Mutating a minibinder against a Priestia helicase helix-turn-helix domain-containing protein

Target: MNSLHIVMLFCLQRLKEERTIYGVYHLLKGKKSAQTIQDGQIYGLSFLFQSFPYLKKSSFDSMITTLVQREAIISKGEHVYQVTEKGHEYVQKWLTTNVLPSSLNGWQYANVTYPFWKRLLVLFQTASNLVYEEKKFVPVTRDEETLRWLKKFLVRNGQNRTELAHQLFQELKDILKETPQLNVEIFVRQFSGYQYAGETNVQIAKEYNIDEHYVHLCQLATVHFIIHMLKKQKDLYKLLQGLLTDFNVVLPLTSSAKATYELMKRNKSFEDIMRIRRLKKSTIEDHLAEIALFVDDFSLSDYVTNDEQEEIKRVYLKLNTNKLKPIKDEVSSSITYFQIRLVLAHLTKERRVTWS

Starting binder: MAKTSKELKKALKKELSEAVSSINGSKKPKTLHEIYEILKDDKEILIKVAEKFVKKEGLSEEILKKFKKGLKESPKSFFIYIALFLEFGIF

Folding the sequences together gives this model.
């Protein structure tokens, strides 16, 4: 078993048999659906959102088979799995000798993580080659949006090649000194430069006697830490700030939910939104539940009276479950699934950003 | 001919590994992290390795100054500078 198996077991431990295994796959891959987004918040897994975007379904299914064969999980039917006592022991044993990175914030940075990461890799490669006066190199990415950004960035910041490289070096050094030394080494070895190619995760993993998913997870945590520092220290790291400037704070909303949100900001009622958007009631309800997760001043009382909120909260705490049907069955019949979803989103709005 | 960043990284790791071996006489460390864990509290050895490396490889005094500045900040900053220097090919 590798670190990704451990991450999967951790997710299943938090789900407590209340969701299917495919909820774990969608979370780790970063599917931006209302269900995935809400479950990430409710089960305290939002920090792992989009942590393994390269994960193929076939690879995920193979890992589930391995966990079953190792008796770490047992099927409860309908694609629901229970973590066995042996599964809990695998996680605890792994954690006694390994450290999972603490700076992960996949949800908050969902729209910026991988674009920023690509920009950093190609900027480093370019700065290195320019210092050596080499203009003929194969970029580490073929992503046209990233390369277009790079051209504009270099026009603005690249007049002095040595100054660009020194400033990039200094800013990275200052940020990375606040991260674990092992993570620094894992992070910098992926960079390409003049006359050398960055190492693959497999190559790095071999040297440190760790698995490639752990290498990726450490690199991801370092990217999230860098983005955190850039947002926190806006007057510092002026060169690296330029990698984020066109990524304004963007809520990780679907395009359709974003359109609903714009109408809400214009003070349109639920009924007005249905009429204007020409969408089913249930579709607008999905958008509102998604929006409620991100908007701190979302007015819950516009949809759920104080008496209804208190009743839902009381039943939620009594049943100690995040499954909607048990709560629906116990609350007054006039309370809808939509109202329950909104109250649960509100009660779980504070995100857990750690493994503990 | 001038050495690449990769060749310089290998040369510096070799000097650091030899310094570790001369102290404890046991297994050669395989990674920069293993070297860090052994040498992080021995500033005098780290300075001597940096001076020997810079002289042996014909590198500028500015590079040695940066190694020493990193070490003055902390052993961690010294090893971060080594990691970034060797991967960046800096300057």
């Amino acid at each position: 078993m590798n670190s990704l198996h451990i991450v999967m077991l951790f997710c299943l431990q938090r789900l407590k048999e209340e969701r299917t295994i495919y909820g774990v796959y969608h979370l780790l891959k970063g599917k931006k659906s209302a269900q995935t987004i809400q479950d990430g918040q409710i089960y305290g897994l939002s920090f792992l959102f989009q942590s393994f975007p390269y994960l193929k379904k076939s690879s995920f299914d193979s890992m589930i088979t391995t966990l079953v064969q190792r008796e770490a999980i047992i099927s409860k039917g309908e694609h629901v799995y229970q973590v066995t006592e042996k599964g809990h022991e695998y996680v605890q044993k792994w954690l006694t000798t390994n450290v999972l990175p603490s700076s992960l914030n996949g949800w908050q940075y969902a729209n910026v993580t991988y674009p920023f990461w690509k920009r950093l890799l190609v900027l480093f490669q370019t700065a290195s080659n320019l210092v050596y006066e080499e203009k003929k190199f194969v970029p580490v990415t073929r992503d046209e949006e990233t390369l277009r950004w790079l051209k504009k960035f270099l026009v603005r910041n690249g007049q002095n090649r040595t100054e660009l490289a020194h400033q990039l070096f200094q800013e990275l050094k200052d940020i990375l000194k606040e991260t674990p030394q092992l993570n620094v080494e894992i992070f910098v070895r992926q960079f390409s430069g003049y006359q050398y190619a960055g190492e693959t995760n497999v190559q790095i993993a071999k040297e440190y006697n760790i698995d490639e998913h752990y290498v990726h997870l450490c690199q991801l945590a370092t990217v999230h830490f860098i983005i955190h520092m850039l947002k926190k220290q806006k007057d510092l790291y002026k060169l690296l700030q330029g990698l984020l400037t066109d990524f304004n704070v963007v809520l990780p909303l679907t395009s359709s939910a974003k359109a609903t949100y714009e109408l809400m900001k214009r003070n349109k009622s639920f009924e007005d939104i249905m009429r204007i958007r020409r969408l089913k009631k249930s579709t607008i309800e999905d958008h509102l539940a998604e929006i409620a997760l991100f908007v701190d001043d979302f007015s819950l009382s516009d949809y759920v009276t104080n008496d209804e909120q208190e009743e839902i909260k009381r039943v939620y705490l009594k049943l100690n479950t995040n499954k909607l049907k048990p709560i629906k069955d116990e609350v007054s019949s006039s309370i809808t699934y939509f109202q329950i979803r909104l109250v649960l989103a509100h009660l779980t709005k504070e995100r857990r950003v750690t493994w503990s | 001919m001038a050495k690449t960043s990769k060749e310089l990284k290998k040369a510096l790791k070799k000097e650091l590994s030899e310094a570790v071996s001369s102290i404890n006489g046991s297994k050669k460390p395989k990674t920069l992290h293993e070297i860090y864990e052994i040498l992080k509290d021995d500033k005098e050895i780290l300075i001597k390795v940096a001076e020997k490396f810079v002289k042996k490889e014909g590198l500028s005094e500015e590079i040695l100054k940066k190694f020493k500045k990193g070490l003055k900040e902390s052993p961690k900053s010294f090893f971060i500078y080594i990691a970034l220097f060797l991967e960046f090919g800096i300057f």

All structures and binding effects here are computed estimates that experiments would have to confirm.

Round 1 applies S5T/L32K/K76R/F91L to the starting binder, the current lead. S5 has no steady contact, while L32 touches target E185, F91 touches target H166, and K76 hydrogen-bonds to the target backbone at K177 and T179. The binder appears to bind far less tightly in the prediction. No reliable pose emerges, so the cause is unclear.

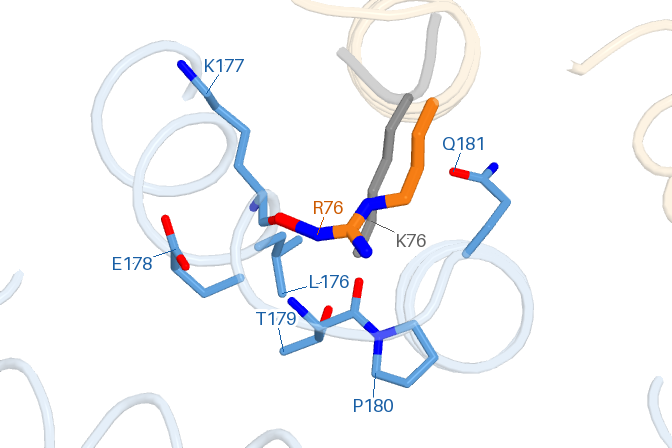
K76R near target K177 and T179, with the old side chain gray, the new one orange and target residues blue. Here and below, any dashes link polar atoms that lie close in one sampled model; a bond that most other predictions lack is treated as absent in the text.

Round 2 tries E87W/I90F. E87 lies against target V188 and R189, near the like-charged E199, and I90 grazes target A165. Predicted affinity is maintained, and the current lead stays. W87 adds packing and a hydrogen bond with target Y196, and F90 meets target S128 and Y132, yet these extra contacts bring no net gain.

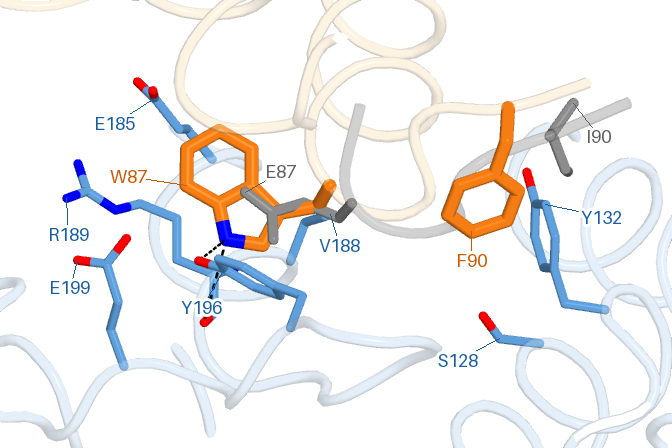
E87W/I90F near target S128, Y132, V188 and Y196.

Round 3 makes T4S/K13R/E73N. T4 has no steady partner, while K13 and E73 form salt bridges with target E207 and K173, respectively. The variant is expected to fall far short of the current lead. Losing the E73 charge may matter, but there is no dependable pose to check.

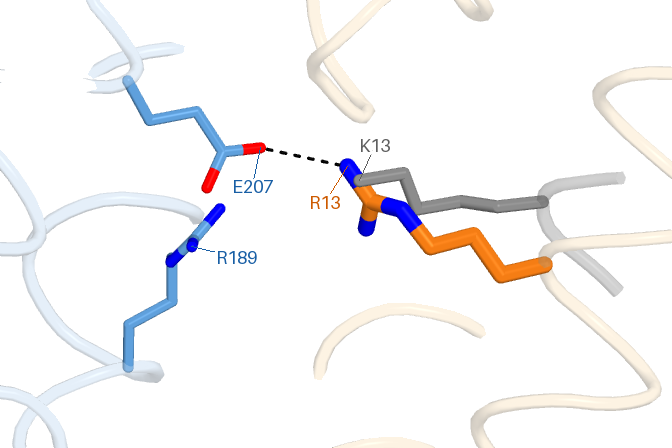
K13R near target R189 and E207.

Round 4 tests K13M/I80V. K13 pairs with target E207, and I80, in binder helix 5, rests on target K173, L176, K177 and V184. The variant is the stronger predicted binder and becomes the current lead. M13 has no steady contact, so that salt bridge seems dispensable. The smaller V80 keeps the same partners and may let the helix settle better, as binder F88 now packs against target S128.

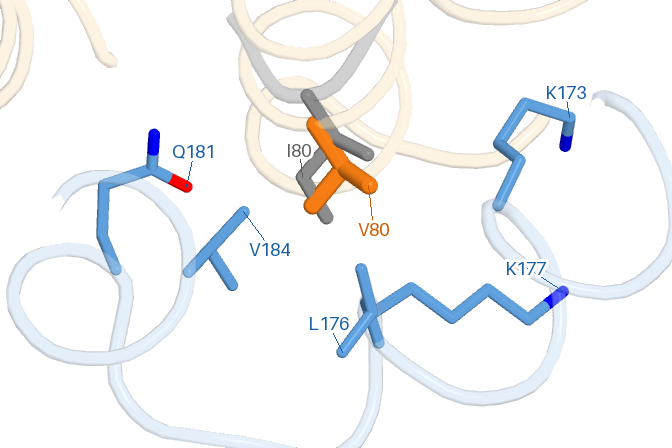
I80V beside target K173, L176, K177 and V184.

Round 5 introduces H33Y/E87K. H33 contacts target L182 and E185, and E87 still sits near target E199. Carrying these mutations, the binder is predicted to hold the target more tightly than the current lead does, and both are kept. Y33 adds contact with target N183. K87 extends to target F124 and F191 and hydrogen-bonds to the backbone of R189 and F191. Lysine plausibly suits this site by laying its carbon chain along hydrophobic residues, offering its amine to backbone oxygens and removing a charge repulsion.

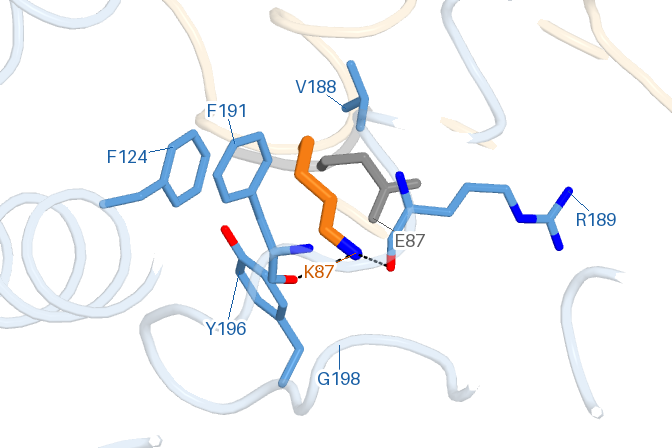
E87K among target F124, V188, R189, F191 and Y196.

Round 6 tries Y81K/L84K. Both original residues touch target F169 and K173, and L84 also meets L172 and V188. By the model's reckoning, the variant is a much weaker binder than the current lead. It has no trustworthy pose, but two positive charges would likely sit poorly on a hydrophobic patch beside target K173.

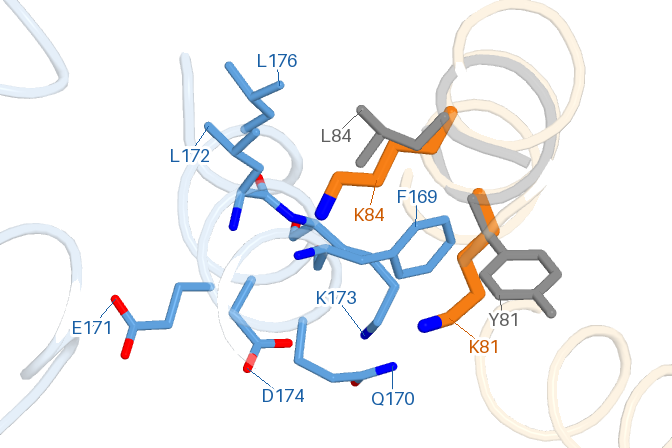
Y81K/L84K laid onto the earlier pose, near target F169, L172 and K173.

Round 7 makes K76R/L84F/F85N. K76 bonds to the target backbone at T179 and Q181, L84 occupies the hydrophobic patch, and F85 brushes target F169. The modelled binder appears to bind far less tightly and is dropped. R76 keeps only the T179 bond, F84 trades target V188 for L176, and N85 hydrogen-bonds to target K173. Binder Y81 loses its packing, suggesting that the bulkier F84 or its mutated neighbour disturbs the helix's fit.

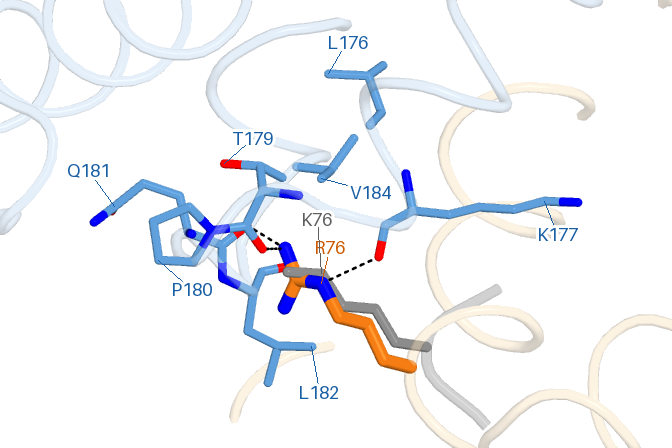
K76R near target K177, T179 and Q181.

Round 8 tests K66D/L84R. K66 only skims target H166, whereas L84 lies against target F169, L172, K173 and V188. Predicted affinity decreases sharply, so the current lead stands. No reliable pose is found, but the parallel with round 6 suggests that position 84 tolerates positive charge poorly.

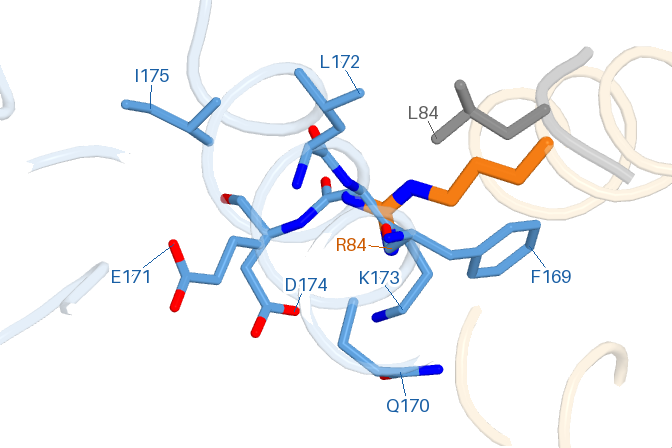
L84R laid onto the earlier pose, near target F169, L172 and K173.

Round 9 introduces A2K/K76H/A83L. A2 has no steady contact, K76 holds the target stretch from K177 to Q181, and A83 barely reaches target V188. The variant is expected to surpass the current lead and replaces it. H76 hydrogen-bonds to Q181 and the backbone of K177 and T179, L83 packs against target V184 and E185, and K2 grazes target Y132. A compact ring that both packs and bonds, and a leucine filling space left by alanine, could each contribute.

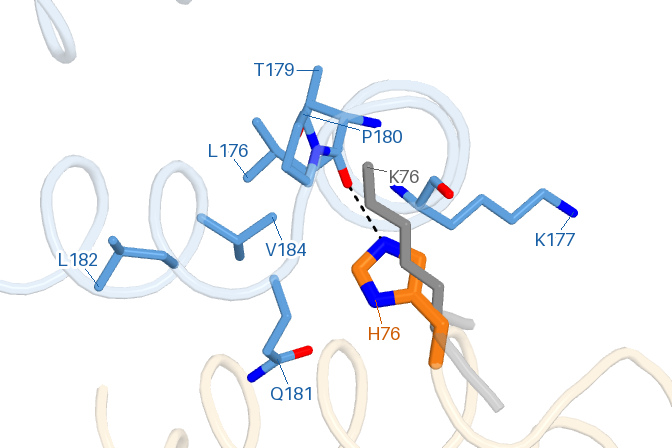
K76H beside target K177, T179 and Q181.

Round 10 tries L32M/L84A/F88L/I90L. On the target, L32 brushes E185, L84 covers the hydrophobic patch, F88 meets F124, S128, L168 and F169, and I90 touches V131 and Y132. The variant is the weaker predicted binder and is set aside. M32 packs on E185, L88 loses L168, and L90 shifts to A165, H166 and F169. A84 retains only F169, making lost hydrophobic coverage a plausible cause.

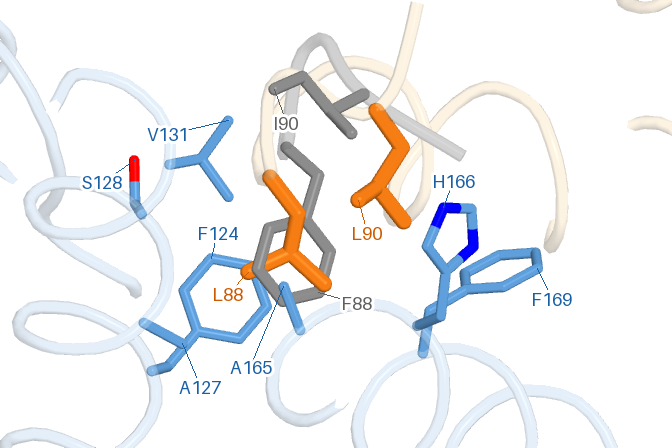
F88L/I90L near target F124, S128, A165 and F169.

Round 11 makes K2A/K9L/V80A/I90V. K2 grazes target Y132, K9 lies near the like-charged target R189, and V80 and I90 keep the partners described above. The binder is predicted to be much weaker than the current lead. A2 and L9 make no steady contact, and V90 swaps target Y132 for H166. A80 only skims target Q181 and V184, so alanine may be too small to fill this site.

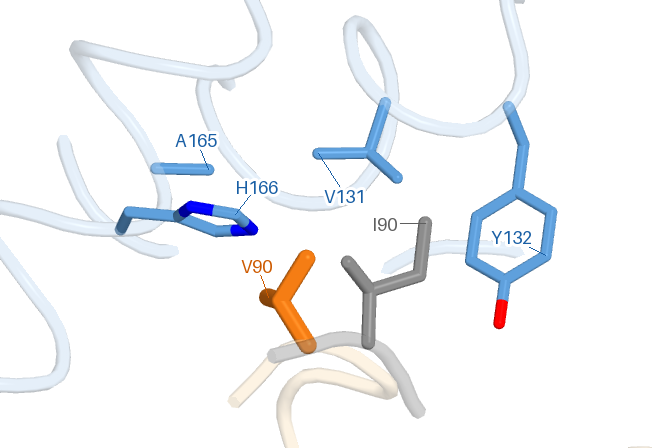
I90V near target V131, Y132 and H166.

Round 12 tests Y33F/E73Y/V80L/I90V. Y33 contacts target Q181, L182 and E185, E73 now forms a salt bridge with target K177, V80 sits by target L176 and V184, and I90 by V131 and Y132. The model rates this variant a far weaker binder than the current lead. F33 adds target Y208, but Y73 has no steady partner, L80 loses V184, and V90 loses Y132. Any of these losses could be responsible.

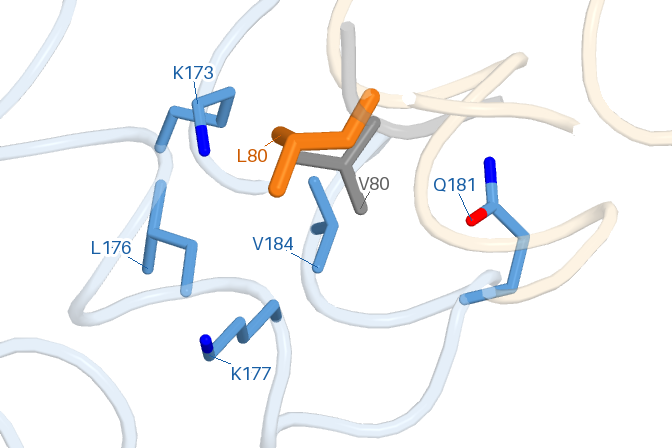
V80L near target K173, L176, K177 and V184.

Round 13 tries T31Y/F79L/L84Y/K87M. T31 touches target E207 and Y208, F79 brushes target Q181, L84 fills its patch, and K87 bonds to the target backbone at R189 and F191. Binding appears far looser in the prediction, and the current lead is retained. With no dependable pose, we can only suspect that tyrosine crowds position 84 or that the lysine's amine is missed.

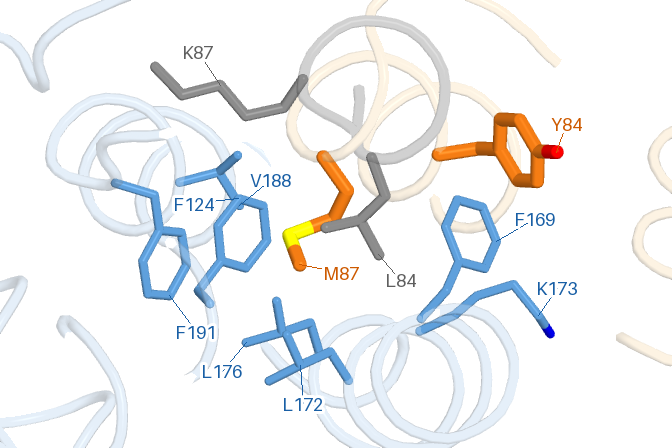
L84Y/K87M laid onto the earlier pose, near target F124, F169, V188 and F191.

Round 14 makes H76T/K87H. H76 hydrogen-bonds to target K177, T179 and Q181, and K87 to target R189, F191 and Y196. Computed affinity drops steeply, and neither mutation is kept. T76 merely packs against K177, while H87 keeps the Y196 bond but exchanges the other two for one to target V188. Both shorter side chains likely fail to reach their former partners.

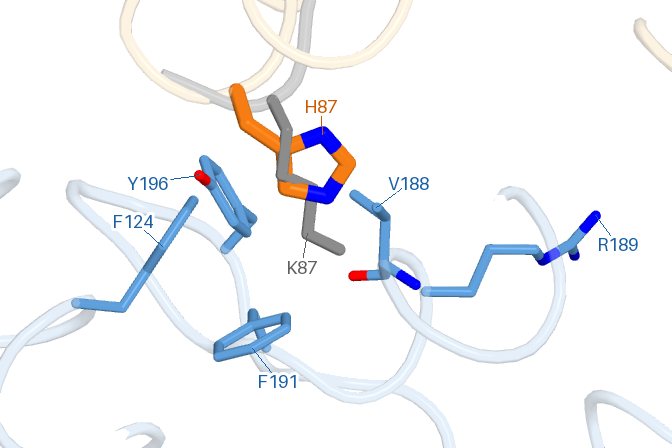
K87H near target V188, R189, F191 and Y196.

Round 15 introduces K69E/S77T/F85Y/F88L. K69 has no steady contact, S77 grazes target K177, F85 grazes target F169, and F88 lies against target F124, S128, L168 and F169. The variant is expected to outbind the current lead and takes its place. E69 still has no steady partner, but T77 packs against K177, Y85 against F169, and L88 against F124, A165 and F169. Closer packing along helix 5 may explain the gain. F88L also appeared in round 10, so its own effect is unresolved.

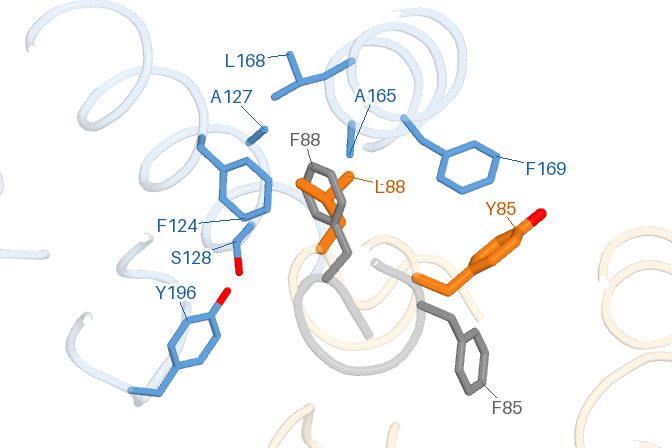
F85Y/F88L near target F124, A165 and F169.

Round 16 tests L32H/V80M/K87W/G89H. On the target, L32 touches E185, V80 meets K173, L176 and V184, K87 bonds to the F191 backbone, and G89 skims V131 and Y132. The variant is predicted to be much the weaker binder and is discarded. H32 barely reaches E185, M80 adds K177, and H89 bonds to Y132. W87 bonds to Y196 and E199 but gives up F124 and F191. Tryptophan, part of a tie when it replaced glutamate, seems unable to match lysine here.

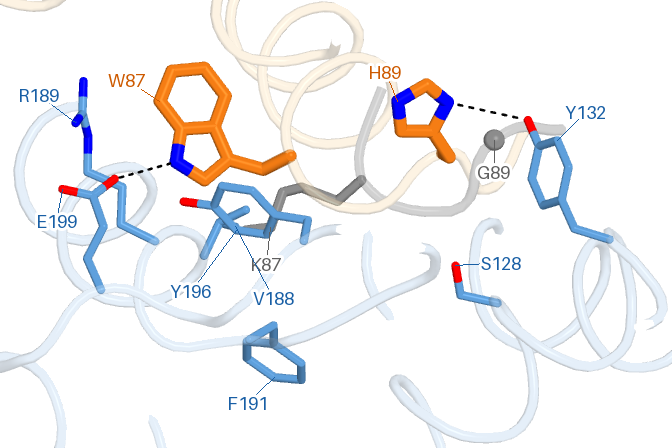
K87W/G89H near target Y132, F191, Y196 and E199.

The best design comes from round 15, accumulates the mutations of rounds 4, 5, 9 and 15, and is predicted to bind far better than the start.

Final binder: MKKTSKELKKALMKELSEAVSSINGSKKPKTLYEIYEILKDDKEILIKVAEKFVKKEGLSEEILKKFKEGLKESPHTFFVYILLYLKLGIF

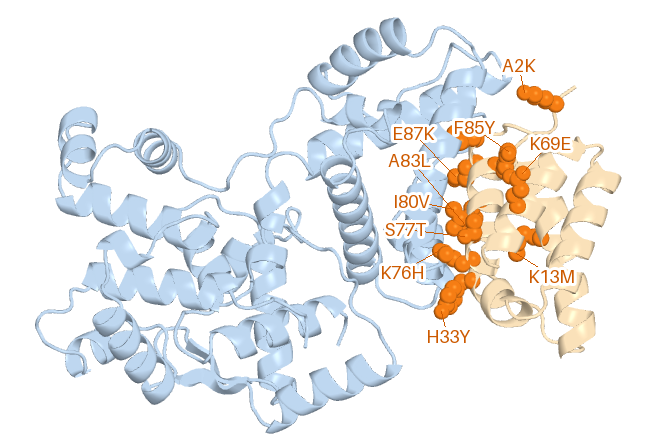
The final complex, with the target pale blue, the binder pale orange and side chains that differ from the start as orange spheres.

The predictions favor an interface carried by binder helix 5, though mutations always came in groups and individual credit is inferred. At its centre, they favor leucine at 84 against target F169, L172 and L176, flanked by tyrosines at 81 and 85, with valine at 80, leucine at 83 and a hydrophobic residue at 88. At either end, they favor side chains that hydrogen-bond to the target backbone: histidine at 76 for K177 and T179, and lysine at 87 for F191. Binder E73 by target K177, binder Y33 by target L182 and binder I90 by target F169 support the edges. The predictions disfavor charged, aromatic or very small residues at 84, alanine, leucine or methionine at 80, arginine or threonine at 76, and replacing lysine at 87.